# A minibinder against a Nocardia polyketide cyclase/dehydrase/lipid transport protein

Target sequence, possibly one domain of the protein: MSDCGRLRIHHRVDLPATPEQVFDLLTDHWARLWPVTQRRIRDGADPATPNGPGSVRALRALGIWQIHESIVTHTRPRLIEYRTIRGPVRDHLGRLELTPAPSGGTHLDYRIWFDTAPWIPARLIAISLETTWRLWSVPRLRKLCRHLPGTTTN

Starting binder, 73 residues: DDDDDDAALFFLLELFAQFDLIAGVDDGGPNEDGFLSVVDSLAKSPYGPIVQKILEEDPEFRKHYEEYRRRRR

Predicted starting complex, target first:
């Protein structure tokens, strides 16, 4: 809390899959949700969960941003937290919280805190993330959830 | 808000297109002068109103942008 920037983004979405299924999509298939290429450049501390805490993913966003993100919290099925350790933001924290939805699926509460260097307007970064999430990521996440076994909601 | 989202998307696409032209080497993102030069180019384009809105809403960024423009003279 004290070691992250200002809250810039707060998304809420209901998804037609269980919290365990959504958690696994968010952790193991992150690059399917964003317009990025991704490579895991460091395995997590526990060999059974290579995308768990201590893992680092290298992302290339929009052809120009080289971003390294470290997973710092991996509490299946309810909580994922990650930080940017190389990129255009400072004091970044991404937090994905999953709870059962009353409708039988999952409620995703996604908050992103960050600041920037003074010569980068934080609002520009926030608009980029919000626009991409709304127009690109959410449709893909919903589509992936609908194609999972055992889901019957549409 | 949908019109604002469309304008923001087109601004971002143009920003990244111009940035790709000047970045050259893949070094993890822009330096300050490179970023500010792209913003200055967009301020002179049809995206100028978006740039002005950012400048109005971010006094610290505006200070750096105005300082950049002063140095460039």
């Amino acid at each position: 809390m004290s070691d992250c920037g200002r809250l810039r983004i707060h998304h809420r979405v209901d998804l037609p899959a269980t919290p365990e299924q959504v958690f696994d999509l968010l952790t193991d298939h992150w690059a399917r949700l964003w317009p990025v290429t991704q490579r895991r450049i460091r395995d997590g501390a526990d060999p059974a969960t290579p995308n768990g805490p201590g893992s680092v993913r290298a992302l290339r966003a929009l052809g120009i941003w080289q971003i390294h993100e470290s997973i710092v919290t991996h509490t299946r099925p309810r909580l994922i937290e990650y930080r940017t350790i190389r990129g255009p933001v400072r004091d970044h924290l991404g937090r994905l919280e999953l709870t059962p939805a009353p409708s039988g699926g999952t409620h995703l509460d996604y908050r992103i805190w960050f600041d920037t260097a003074p010569w980068i307007p934080a609002r520009l970064i926030a608009i980029s993330l919000e626009t991409t999430w709304r127009l690109w990521s959410v449709p893909r996440l919903r589509k992936l959830c609908r194609h999972l076994p055992g889901t019957t909601t549409n | 808000d949908d019109d604002d989202d469309d304008a923001a998307l087109f601004f971002l696409l143009e920003l990244f297109a111009q940035f790709d032209l000047i970045a050259g080497v893949d070094d993890g993102g822009p330096n300050e002068d490179g970023f500010l030069s792209v913003v200055d180019s967009l301020a002179k384009s049809p995206y100028g109103p978006i740039v002005q809105k950012i400048l109005e809403e971010d006094p610290e960024f505006r200070k750096h942008y105005e300082e950049y423009r002063r140095r460039r003279r």

The site is a largely nonpolar surface comprising target Pro118, Trp119 and Pro121, the helix that follows them, and nearby Leu62, Ile64 and Trp65. The binder starts with helix 1 along that target helix, a loop beside Trp65, and helices 2 to 4 around Trp119 and Pro121. All structures and effects on binding here are computed, and however reasonable they look, none has been measured.

Each mutant is built on and compared with the template, the best design so far. Mutated positions always belong to the binder.

## Helical contacts around target Leu124 and Pro121

Phe11Tyr + Leu36Val + Asp58Glu alters a phenylalanine resting on target Leu124 and residues that only graze Trp119 (Leu36) and Pro121 and Ala122 (Asp58). The mutant ranks lower, with no reliable placement on the target. A hydroxyl may suit the nonpolar Leu124 patch poorly, but any of the mutations could be responsible.

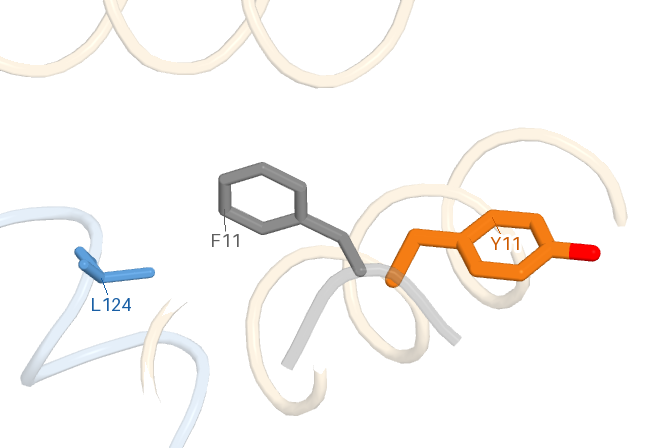
Phe11Tyr near target Leu124, overlaid on the template pose, with the old side chain gray, the new one orange and the target blue. Dashes in these pictures mark polar contacts in a single prediction; only those that persist from model to model count as bonds in the text.

Ile54Arg replaces the helix 3 side chain that lies against target Pro121. This is expected to hurt, and the binding mode becomes uncertain. Arginine probably covers the proline ring less well, and it brings positive charge close to target Arg123.

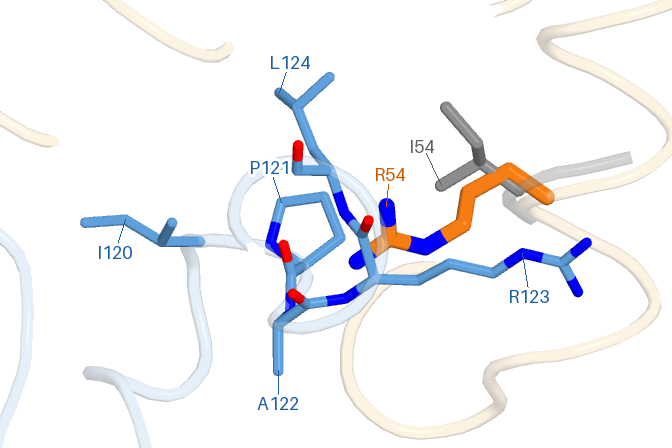
Ile54Arg overlaid on the template pose, beside target Pro121, Arg123 and Leu124.

Ala8Val enlarges a helix 1 residue that just reaches target Ile127. The ranking hardly moves. Val8 brushes Thr131 in a shifted pose, where binder Leu13 gains target Leu62 as Phe16 loses it, and binder Pro30 trades Trp65 for Trp119. The exchanges seem to cancel.

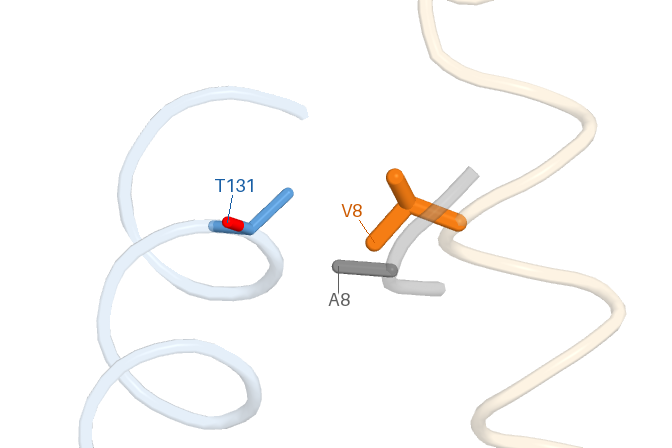
Ala8Val beside target Thr131, with the old binder overlaid on the new pose.

Phe16Leu + Pro30Phe + His64Leu changes the residues that meet target Leu62, Trp65, and Pro118 with Trp119, respectively. The result is a predicted loss, without a dependable pose. All the new side chains are hydrophobic, so shape or loop geometry may matter more here than nonpolar character alone.

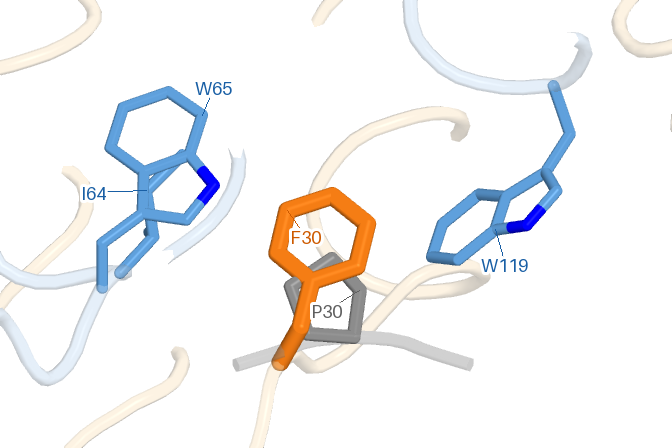
Pro30Phe with target Ile64, Trp65 and Trp119.

In Leu12Pro + Phe35Leu + Glu60Ile, the original Leu12 touches target Leu124 and Ser128, Phe35 spans Trp119, Pro121 and Leu124, and Glu60 leans on Pro118. The combination is computed to be unfavorable, and no clear complex emerges. Proline may disrupt helix 1, and leucine offers less surface than phenylalanine, though neither effect is isolated.

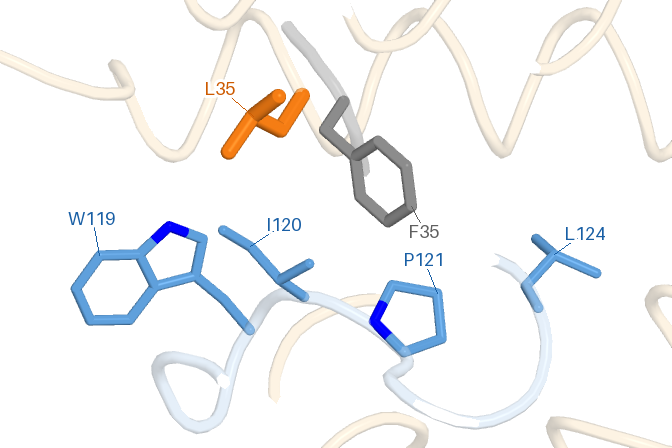
Phe35Leu among target Trp119, Ile120, Pro121 and Leu124.

## The binder loop and helices 2 and 3

Asp27Glu lengthens a loop residue with no lasting hold on the target. No change in binding is predicted. Glu27 also stays clear, which would explain the indifference, although the pose adjusts and binder Asp20 meets target Ile64.

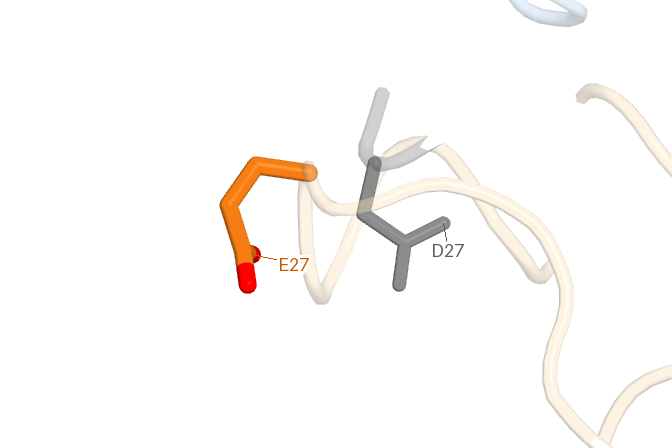
Asp27Glu, with no target residue close enough to draw.

Leu55Ala trims a helix 3 residue that has no steady target partner. It ranks higher and becomes the template. Ala55 has no partner either, but the binder shifts and its Pro30 settles against target Trp119. Any benefit is presumably indirect, perhaps through the way the binder's helices fit together.

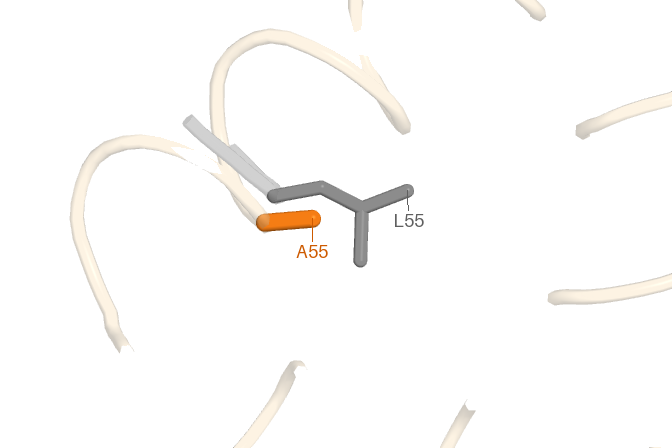
Leu55Ala, with no target residue within drawing range.

Glu32Leu + Glu57Leu removes a glutamate lying on target Trp119 and another that forms a salt bridge with Arg123. A large loss is predicted, and the binder cannot be placed with confidence. Leucine cannot balance the arginine's charge, making the lost bridge a plausible cause, though Glu32Leu may contribute.

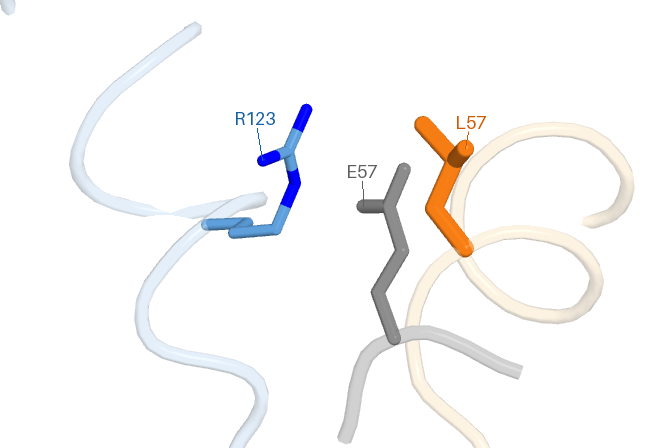
Glu57Leu beside target Arg123.

Val25Phe puts a ring where the loop makes only glancing contact with target Arg60. The mutant ranks level with the template, which stays. Phe25 covers target Trp65, Gly87 and Pro88 and makes a backbone hydrogen bond to Arg86. However, the shifted pose takes binder Phe16 and Phe19 off target Ile64, apparently offsetting the new packing.

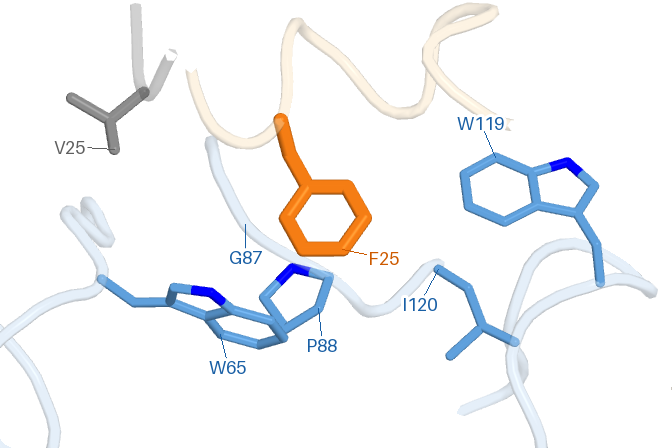
Val25Phe near target Trp65, Gly87, Pro88 and Trp119, with the old binder overlaid on the new pose.

## Helix 1 and neighboring contacts

Ala8Leu + Leu12Ser changes the alanine at the edge of target Ile127 and the leucine against Leu124 and Ser128. Together they are expected to help, and both are carried forward. Leu8 reaches Ile127 and Thr131, while Ser12 nestles against Ser128 and Thr131 with a backbone hydrogen bond to Ser128. Binder Leu13 gains target Pro35 and Trp136, and binder Phe16 leaves Leu62, Ile64 and Trp65. Moving bulk from position 12 to position 8 may seat the helix better, but the credit cannot be divided.

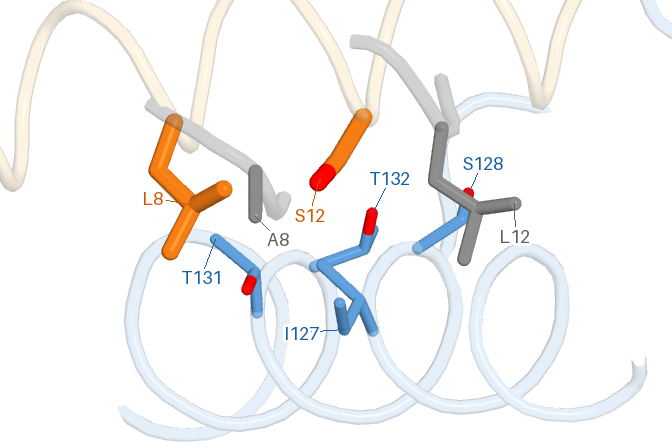
Leu12Ser + Ala8Leu along target Ile127, Ser128, Thr131 and Thr132, with the old binder overlaid on the new pose.

Leu9Phe + Val25Pro + Pro30Lys acts on a leucine touching target Thr131 and Leu135, a valine now free of the target, and a proline against Pro88, Trp119 and Ile120. The set is computed to be favorable and joins the template. Phe9 lies over Ser128 and Thr131, Pro25 meets Arg90, and Lys30 has no steady contact. Binder Ser12 gives up its hydrogen bond and moves to target Leu124, while binder Asp5 gains Ile127 and a salt bridge with Arg123. A repositioned helix or a reshaped loop could account for the gain.

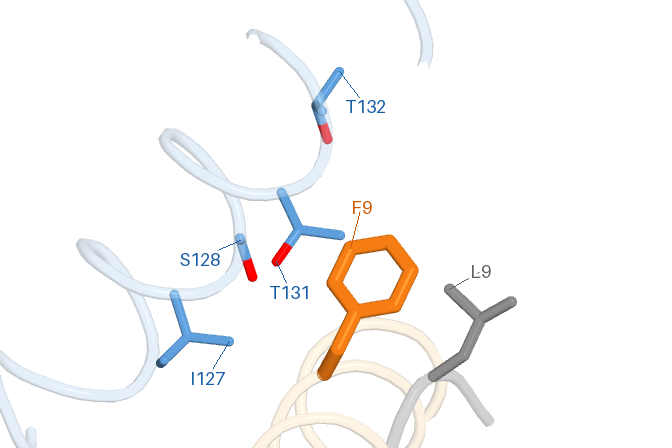
Leu9Phe beside target Ile127, Ser128, Thr131 and Thr132, with the old binder overlaid on the new pose.

Asp20Val + Glu32Met replaces an aspartate skimming target Ile64 and the glutamate on Trp119. The predicted effect is neutral. Val20 contacts Ile64 and Trp65, and Met32 keeps Trp119. Helix 1 adds contacts, including Leu8 with target Ile127, but binder Leu21 and Asn31 lose Pro88 and Trp119, which may even things out.

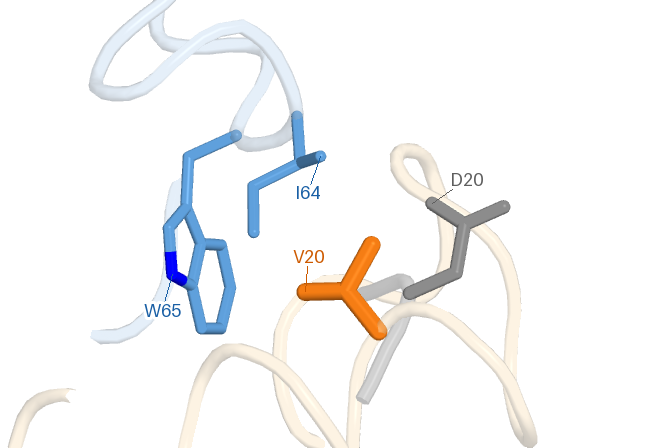
Asp20Val in the double mutant, beside target Ile64 and Trp65.

Glu32Met + Asp33Glu again changes the glutamate on target Trp119, now with a neighbor that has no regular target contact. This mutant also ranks about the same. Met32 stays on Trp119, Glu33 remains unengaged, and binder Phe19 adds a backbone hydrogen bond to target Trp65. Position 32 seems able to do without its charge, which points tentatively to Glu57Leu in the earlier leucine pair.

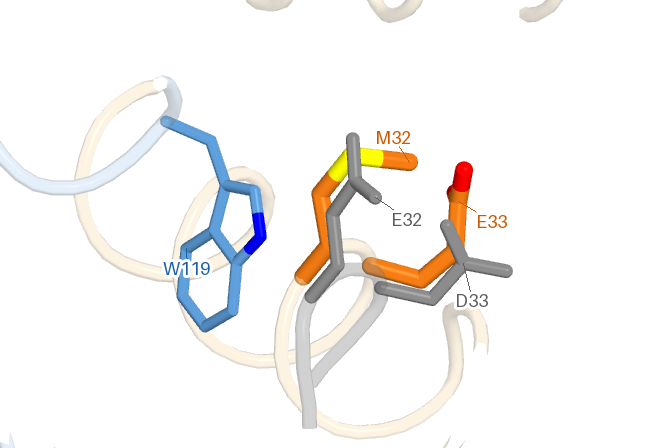
Glu32Met + Asp33Glu with target Trp119.

Leu8Phe + Leu36Arg + Phe61Val alters Leu8, now against target Arg123, Leu36 at the fringe of Trp119, and Phe61, which covers Pro121 and shares a backbone-to-backbone hydrogen bond with Pro118. The mutant ranks far lower and has no trustworthy pose. Valine probably cannot fill the ring's place on Pro121, although crowding at position 8 or charge at position 36 could also be costly.

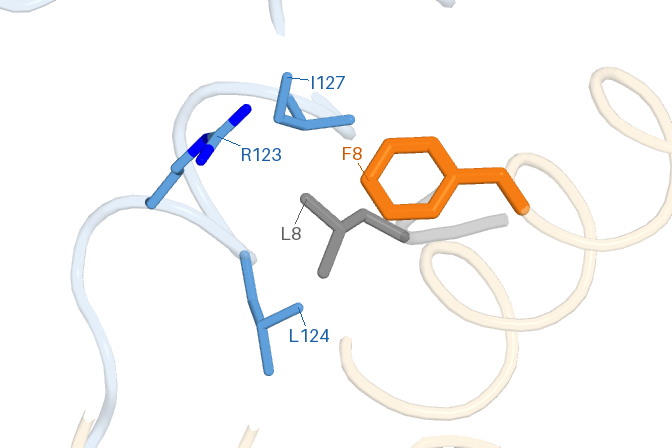
Leu8Phe overlaid on the template pose, near target Arg123, Leu124 and Ile127.

Asp20Val alone changes the aspartate that lightly touches target Ile64. It is expected neither to help nor to hurt. Valine again reaches Ile64 and Trp65, and binder Leu21 and Asn31 again lose their partners. This exchange therefore needs no Met32, and the added packing seems to be paid for elsewhere.

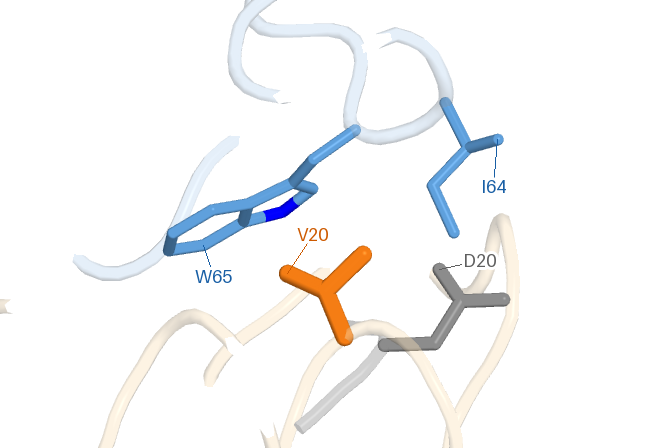
Asp20Val alone, with target Ile64 and Trp65.

## The surface around target Trp65 and Arg86

Gly28Val + Val38Ala changes a loop residue and a helix 2 residue, neither in sustained contact with the target. The pair gives a predicted gain and becomes the template. Val28 fits against target Trp65 and Pro88, while Ala38 stays off the interface. Binder Pro25 and Asp27 engage target Arg86 and binder Leu8 reaches Ile127, though binder Leu21, Asn31 and Ile54 lose Pro88, Trp119 and Leu124. Valine may anchor the loop on those nonpolar rings, but an internal effect of Ala38 cannot be excluded.

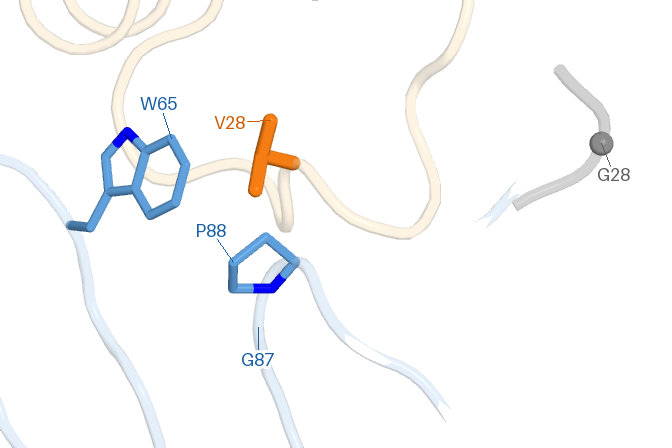
Gly28Val near target Trp65, Gly87 and Pro88, with the old binder overlaid on the new pose.

Phe19Tyr + Arg73Ala changes a ring that grazes target Trp65 and the terminal arginine, which has no stable partner. The computed effect is negligible. Neither new residue holds the target, and binder Leu8 slips off Ile127. Both positions appear peripheral in this pose.

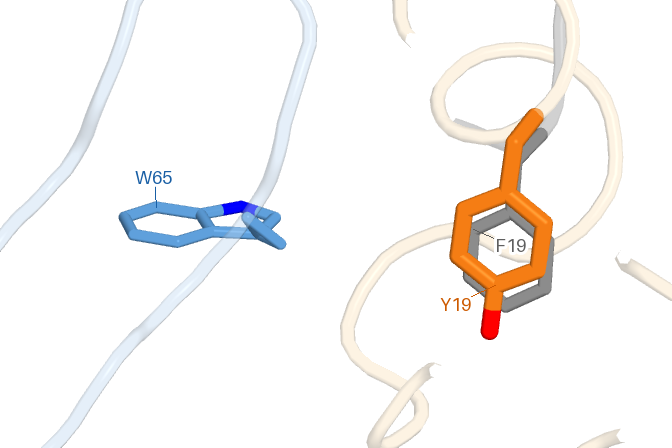
Phe19Tyr with target Trp65.

Leu13Val + Asp27Ala shortens a leucine that brushes target Leu62 and an aspartate that rests on Arg86 and hydrogen bonds to the Gly87 backbone. This is expected to hurt, so the template stands. Val13 still brushes Leu62, but Ala27 lets go and binder Pro25 loses its hydrogen bond to Arg86, despite a new salt bridge from binder Asp26 to that arginine. Asp27, unengaged when glutamate was tried, probably now steadies the loop, though Leu13Val is not tested alone.

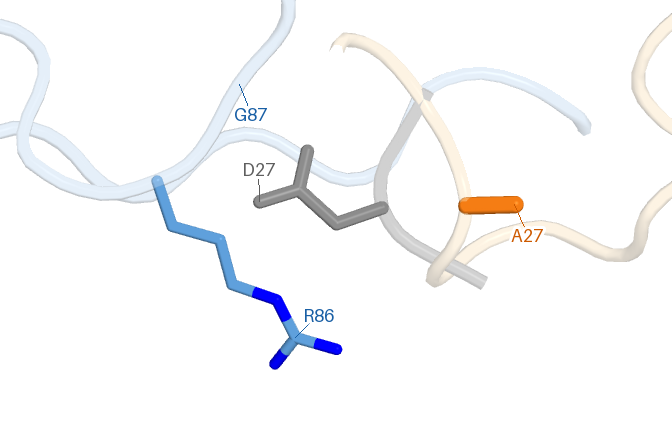
Asp27Ala beside target Arg86 and Gly87.

## The whole interface

The best design carries Ala8Leu + Leu9Phe + Leu12Ser + Val25Pro + Gly28Val + Pro30Lys + Val38Ala + Leu55Ala. It ranks far higher than the start, with a confidently predicted interface.

Its sequence: DDDDDDALFFFSLELFAQFDLIAGPDDVGKNEDGFLSAVDSLAKSPYGPIVQKIAEEDPEFRKHYEEYRRRRR

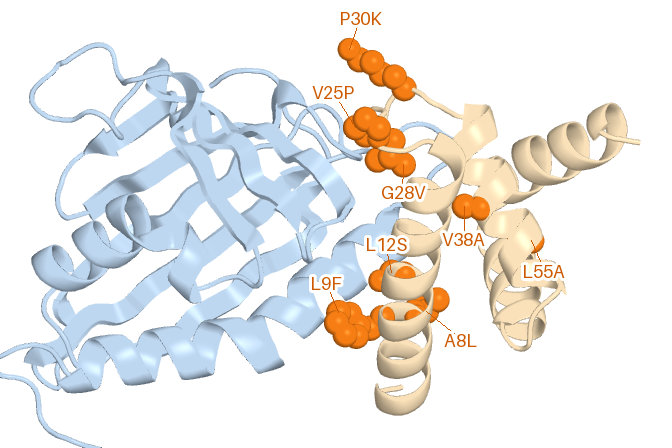
The final complex, target pale blue and binder pale orange, with side chains that differ from the start as orange spheres.

The predictions favor nonpolar cover for the target's Pro118 to Pro121 loop, supplied by binder Phe35, Ile54, Phe61 and His64, with glutamate or methionine at position 32 on Trp119. Along the target helix, they favor Leu8 and Phe11 on Leu124, with Leu8 also on Ile127, Phe9 on Ser128 and Thr131, and a small Ser12 that hydrogen bonds to Ser128 in the final model. Acidic Asp5 and Glu57 pair with target Arg123. On the other flank, binder Phe16 meets Trp65 and Ile125, Val28 meets Trp65 and Pro88, and Pro25 and Asp27 make hydrogen bonds at Arg86 and Gly87.

The clearest thing to avoid is arginine at position 54. Evidence from combined mutations also argues against proline within helix 1, smaller side chains at 35 or 61, and removing the acids at 57 or, once the loop is engaged, 27. Extra hydrophobic contact brings no predicted benefit where it displaces existing contacts, as with Val20 and Phe25.